# Reading the interface of a minibinder for a HepT-like protein

The starting design is an 81-residue helical minibinder set against a largely helical face of a bacterial HepT-like domain-containing protein. All structures and binding effects described here are computed, not measured.

Target: MDVLELQTLASELADDAGVAAGALELAERRYAEGTPASFDSSAYHLSRCYNVIEQMGLRTAKVFENSLDDDKGWHTELIRRLSIRIPGVRPPLFSAEIRQPLQELRAFRHVFVHAYDLSVDPDKLALVLKYGRVVVDRLSALVSAFVAAVAKEQGLELPPVG

Starting binder: GREDFSPEEREALRAKLEQLRFYKEDLEEFIKEVETDEEYFALIARYFPGPNPTREEIVKYLKKVLKAIEKEIKELEEMLQ

Folding the sequences together gives this model.
């Protein structure tokens, strides 16, 4: 890949990290309101937060792994695959530290989306919001580290990153 | 039929159909993962409603949801034919 392609990906991932952070912040504010309706809104925004992070992973995989993969099973294995180095292809995007928190977010999102008779349990929501905070607090640093690692491995020199 | 809907109405129906097909695919992968991945089942059971749901109870519930989505998709496809 060339410098422009990497700069484009870097900008897109940075924007995604910001969107995820905004969604989590809103989810946390809605939770603090403390009503059944606000808990549903909190869960919705947390689901949005996870969807953005999943998109970050898919965007990264599409750039580096599009020719290496079949379409089946990708979504199921996304977090695991983005948590490991693929030799000759790419460094990891996700650190080991956020792997389990991401799986908790994914599980909650699946239940929230597909269990249409549910009332959101505030205690379970509080737990998964904490997992979301662990992830979001680290996302920007993970993106920067990933971009730097790709540049080093590809022999690319990036302009100063802000 | 086709003559029963305006262009705007048909466009809205197609958008809904695409959304449902996406949800169907996501749900199909979800069911398969609950059936085959022990760690993922444990995470789902934590967040799923009710005390200590079994894998069979979760899968049965999700398959009912899948059938409802498939029926809605079929109805939309017929309306757009």
């Amino acid at each position: 890949m060339d410098v422009l392609e990497l700069q484009t990906l870097a900008s897109e991932l940075a924007d995604d990290a910001g969107v995820a952070a905004g969604a989590l912040e809103l989810a946390e504010r809605r939770y603090a309101e403390g009503t059944p309706a606000s808990f549903d809104s909190s869960a919705y925004h947390l689901s949005r937060c996870y969807n953005v992070i999943e998109q970050m992973g898919l965007r990264t995989a599409k750039v580096f792994e599009n020719s290496l993969d079949d379409d089946k099973g990708w979504h199921t294995e996304l977090i695991r695959r983005l948590s490991i180095r693929i030799p000759g292809v790419r460094p990891p995007l996700f650190s080991a530290e956020i792997r389990q928190p991401l799986q908790e977010l994914r599980a909650f999102r699946h239940v929230f989306v597909h269990a249409y008779d549910l009332s959101v349990d505030p205690d379970k929501l509080a737990l998964v919001l904490k997992y979301g905070r662990v992830v979001v607090d680290r996302l920007s640093a993970l993106v920067s580290a990933f971009v730097a690692a790709v540049a080093k491995e590809q022999g690319l020199e990036l302009p100063p990153v802000g | 039929g086709r003559e029963d809907f305006s262009p705007e109405e048909r466009e809205a129906l197609r958008a809904k159909l695409e959304q449902l097909r996406f949800y169907k695919e996501d749900l199909e992968e979800f069911i398969k993962e609950v059936e085959t991945d022990e760690e993922y089942f444990a995470l789902i059971a934590r967040y799923f409603p009710g005390p200590n749901p079994t894998r069979e109870e979760i899968v049965k519930y999700l398959k009912k949801v899948l059938k409802a989505i498939e029926k809605e998709i079929k109805e939309l496809e017929e309306m757009l034919q």

On binder helix 1, D26 and E33 form salt bridges with target R109 and R106, while F30 rests against target H110 and H114. Helix 2 lays Y40, L43, I44 and Y47 around target A107, and its R46 pairs with target E104. The following loop and helix 3 reach target V111, A115, Y116 and L118.

Each step mutates the parent, meaning the best binder so far, and is compared with it.

## Helix 2 and the histidine patch

Step 1, E39S, leaves predicted binding essentially unchanged. Neither glutamate nor serine makes a lasting contact with the target here, and the parent stays.

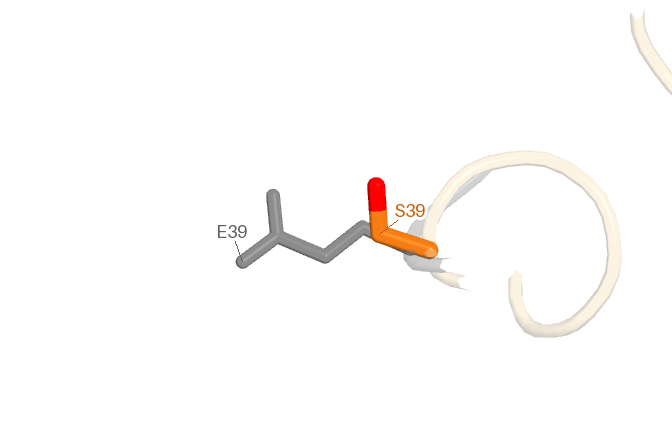
E39S, with no target residue near enough to draw; close-ups show old side chains in gray, new ones in orange and target residues in blue. Each close-up shows one of several predicted models, with close polar atoms joined by dashes; a bond that most other predictions lack is treated as absent in the text.

Step 2, F30K+L43V+I44Y, comes out far behind in the prediction. In the parent, F30 covers target H110 and H114, while L43 and I44 share target A107. The mutant cannot be placed reliably, so no new contacts explain the loss, and no single mutation can be blamed.

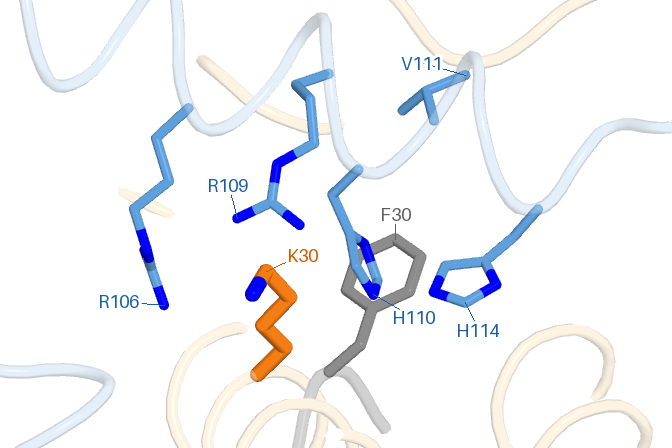
F30K beside target R106, R109, H110, V111 and H114.

With I44Y+R46E in step 3, the modelled interaction gets much weaker. Y44 keeps target A107 and hydrogen-bonds to target R106, but loses isoleucine's contact with target V111. E46 replaces the salt bridge to target E104 with a like charge. Binder D26 also loses its hydrogen bond to target H114 and approaches the acidic target E54. Repulsion and added bulk may both contribute.

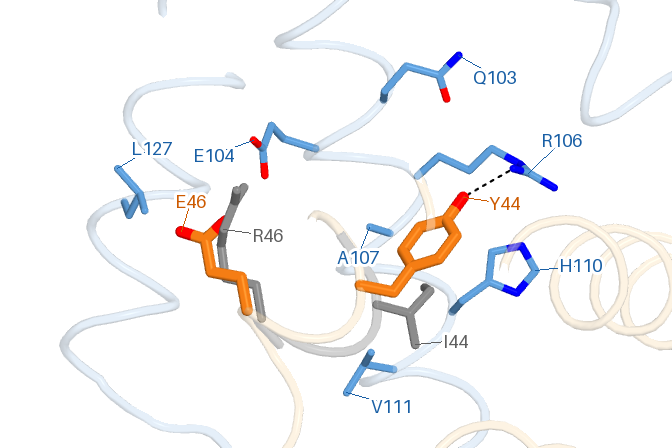
I44Y+R46E with target E104, R106, A107 and V111.

Step 4, F30P+R46I, is expected to reduce affinity. P30 retains target H110 but not H114, and proline tends to disturb a helix. I46 keeps the backbone hydrogen bond with target K124 but cannot form the salt bridge. Packing around target A107 and V111 also thins, leaving several possible causes.

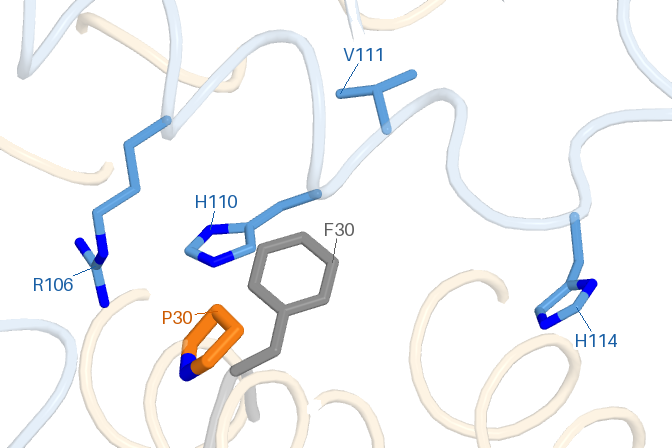
F30P near target R106, H110, V111 and H114.

In step 5, E33A+L43A, predicted binding is reduced. A33 gives up the salt bridge to target R106 and the contact with target T76. Where leucine lay against target Q103 and A107, A43 only grazes E104 and A107. Both methyl groups seem to offer too little in exchange.

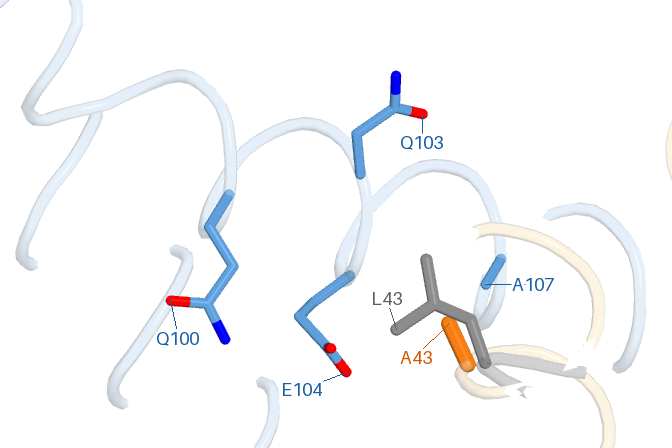
L43A facing target Q100, Q103, E104 and A107.

## The surface around target F108 and V111

Step 6, E29Y+E33T+Y47Q, falls far behind in the prediction. Y47 hydrogen-bonds to target E104 and lies against target A107, F108, V111 and K124; glutamine keeps only F108. T33 loses the salt bridge to target R106, and position 29 moves from target H75 to T76. Losing the broad aromatic ring is a plausible cost, though it is not tested alone.

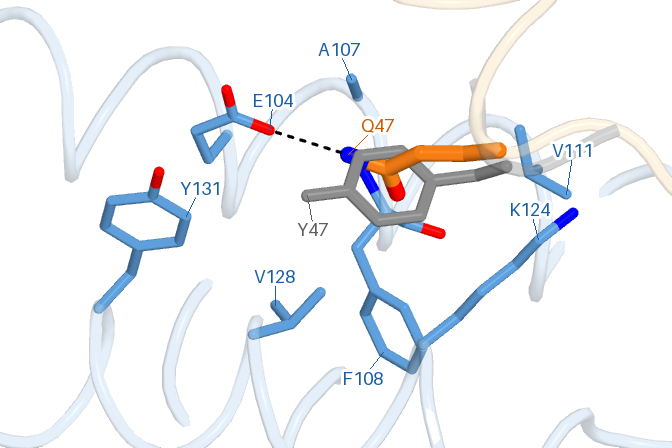
Y47Q among target E104, A107, F108, V111 and K124.

Step 7 makes Y40L+Y47T+P49E, and the modelled interaction gets weaker. The tyrosines' packing and their hydrogen bonds to target H110 and E104 give way to glancing contacts. E49 meets target S119, V120 and D121 instead of L118. The binder shifts, and its D26, L27 and F30 each lose an interaction with target H114. New contacts from helix 1 apparently do not compensate.

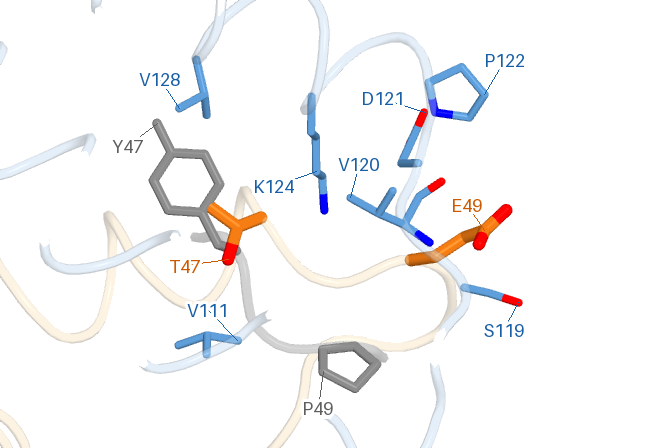
Y47T+P49E with target V111, S119, V120, D121 and K124.

## Around target H114 and Q103

Step 8, Y23K, comes out ahead in the prediction. Tyrosine only brushes target H114, whereas lysine settles against it, perhaps because a flexible chain fits this spot more easily than a rigid ring. With only one mutation, the credit is clear, and Y23K joins the parent.

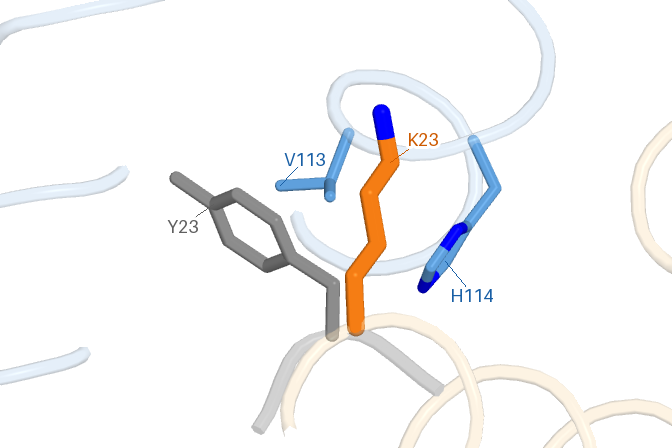
Y23K next to target V113 and H114.

With E39S+L43S+I44V in step 9, predicted binding is improved. Position 39, previously unengaged, now hydrogen-bonds to target Q103. S43 trades leucine's packing for hydrogen bonds to target Q103 and E104, while V44 keeps target A107 and releases V111. Small hydroxyl side chains appear to suit this polar patch. E39S made no difference alone in step 1, so any benefit from it probably depends on its neighbours. All three mutations are carried forward.

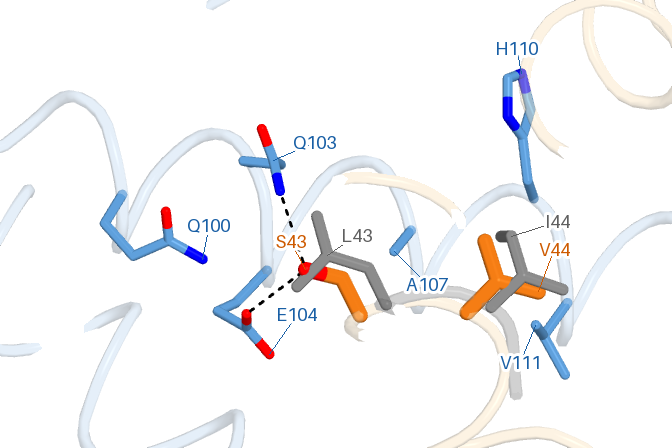
L43S+I44V against target Q103, E104, A107 and V111.

## Helix 1, helix 3 and the end of helix 2

Step 10, E29D+Y61K, comes out about level in the prediction. The shorter D29 loses glutamate's contact with target G73 and its hydrogen bond to target T76. K61 only skims target A115, on which tyrosine rested. These contacts may matter little, or a new backbone hydrogen bond between binder Y47 and target Y116 may offset them. The parent is retained.

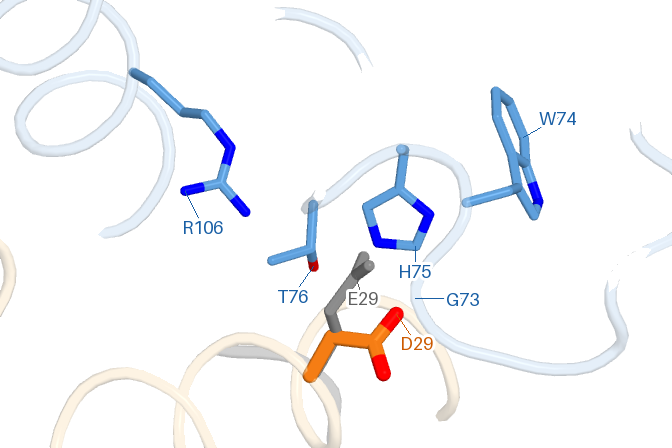
E29D near target G73, W74, H75 and T76.

Step 11, D26I+F48Y+V65S, is expected to reduce affinity sharply. No dependable bound arrangement emerges, so only the parent's contacts offer clues. Isoleucine cannot reproduce D26's salt bridge to target R109 or its hydrogen bond to target H114. F48Y adds a hydroxyl to a ring lying on nonpolar target V111 and A115, while V65 has little contact to lose. The individual costs remain unknown.

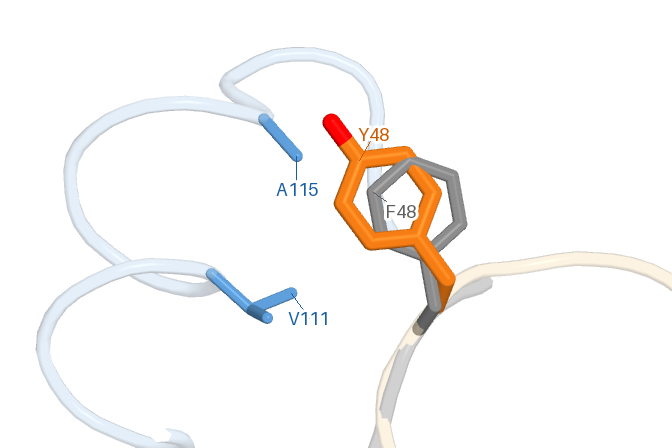
F48Y beside target V111 and A115.

After R46Y in step 12, predicted binding is about unchanged. Tyrosine loses the salt bridge to target E104, keeps target L127, and gains packing and a backbone hydrogen bond at target K124, as binder F48 loses its own bond there. The salt bridge therefore seems replaceable, a reason not to blame its loss alone for steps 3 and 4. The parent keeps R46.

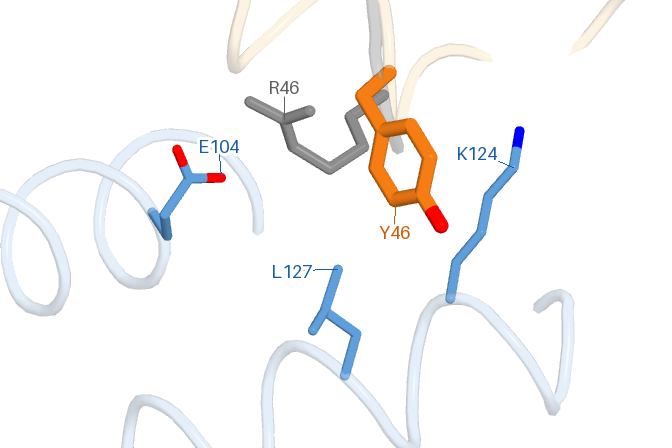
R46Y with target E104, K124 and L127.

## From target T76 across to the histidines

Step 13 introduces E33D+D37Y, and the modelled interaction gets stronger. D33 preserves the salt bridge to target R106 but leaves target T76. Loop position 37, previously without a stable partner, now sets a tyrosine against target T76 and hydrogen-bonds to target E77. Binder Y47 also gains contacts with target Y116 and L127. The wider interface probably helps, and the pair enters the parent together.

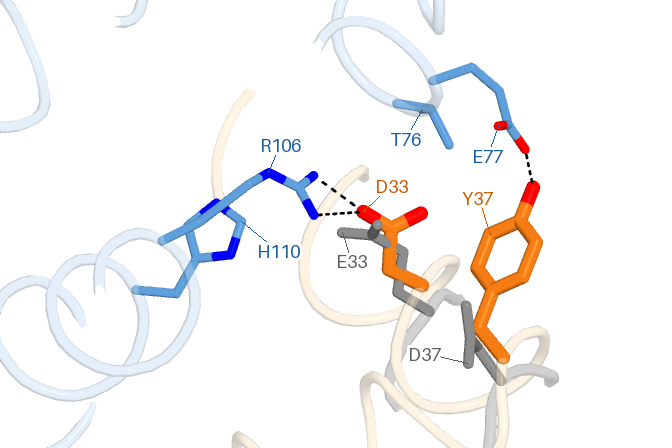
E33D+D37Y with target T76, E77, R106 and H110.

In step 14, F30W+Y37E, predicted binding is greatly reduced. Tryptophan touches the same target residues as phenylalanine: H110, V111 and H114. E37 exchanges tyrosine's contacts for a salt bridge with target R80, and binder Y47, F48 and P49 each lose some packing. The larger ring may displace the binder, or Y37 may be missed; the contacts do not settle which.

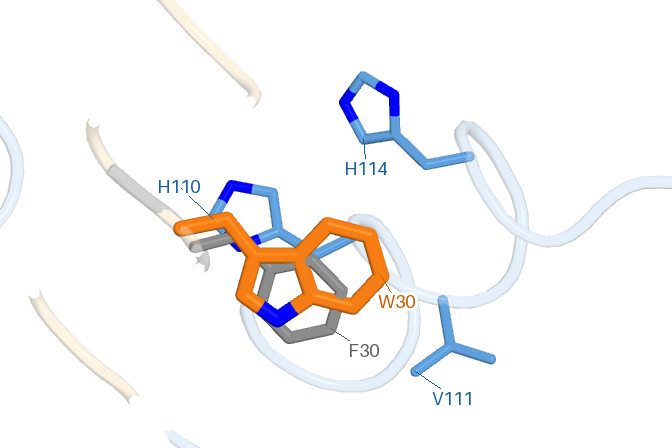
F30W against target H110, V111 and H114.

Step 15, K23M+D26E+R46H, lands far behind in the prediction. M23 scarcely reaches target H114. E26 keeps the salt bridge to target R109, but loses aspartate's hydrogen bonds to target H110 and H114 and sits near the like charge of target E54. H46 loses target E104 and L127, making only a backbone hydrogen bond with target K124. Length may matter as well as charge at position 26, although the three effects are not separated.

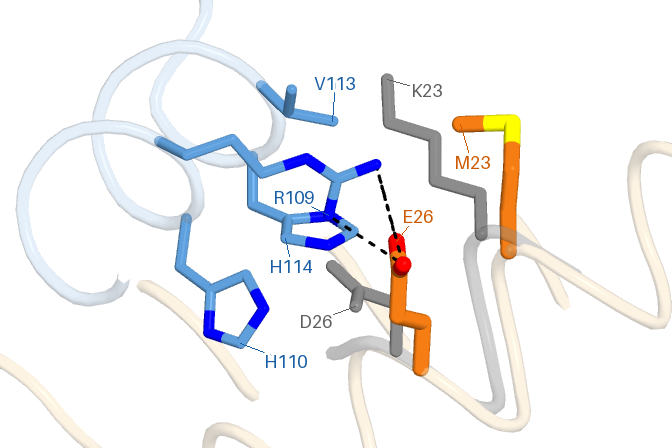
K23M+D26E with target R109, H110, V113 and H114.

## The whole interface

The best design is the parent from step 13, Y23K+E33D+D37Y+E39S+L43S+I44V. It comes out far ahead of the start in the prediction, with a confidently modelled interface.

Final binder: GREDFSPEEREALRAKLEQLRFKKEDLEEFIKDVETYESYFASVARYFPGPNPTREEIVKYLKKVLKAIEKEIKELEEMLQ

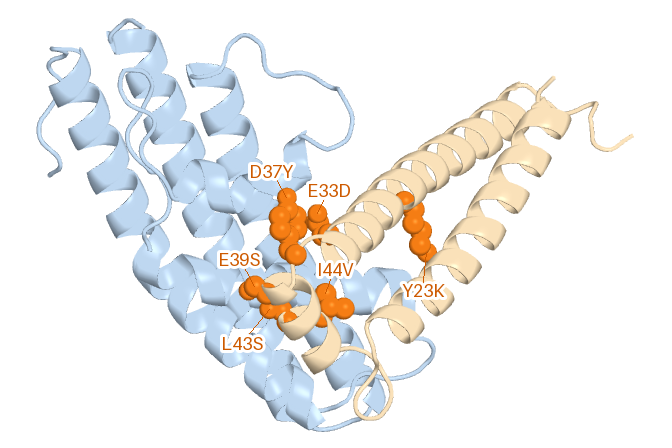
The final complex, with the target in pale blue, the binder in pale orange and side chains that differ from the start as orange spheres.

The predictions favor an aromatic centre: binder F30 against target H110, V111 and H114, Y40 hydrogen-bonded to target H110, and Y47 and F48 around target V111. They also favor short acids at binder positions 26 and 33, facing target R109 and R106. Around these, they favor lysine at 23 beside target H114, tyrosine at 37 by target T76 and E77, serines at 39 and 43 for the polar patch at target Q103, and a compact nonpolar residue at 44. Binder positions 29, 46 and 61 appear more tolerant.

The predictions disfavor designs that replace binder D26 or F30, remove the rings at 40 and 47, drop the acid at 33, put tyrosine at 44, or bring a negative charge close to target E104 or E54. Each warning comes from mutations made in combination, so it is firmer for the combination than for any one residue.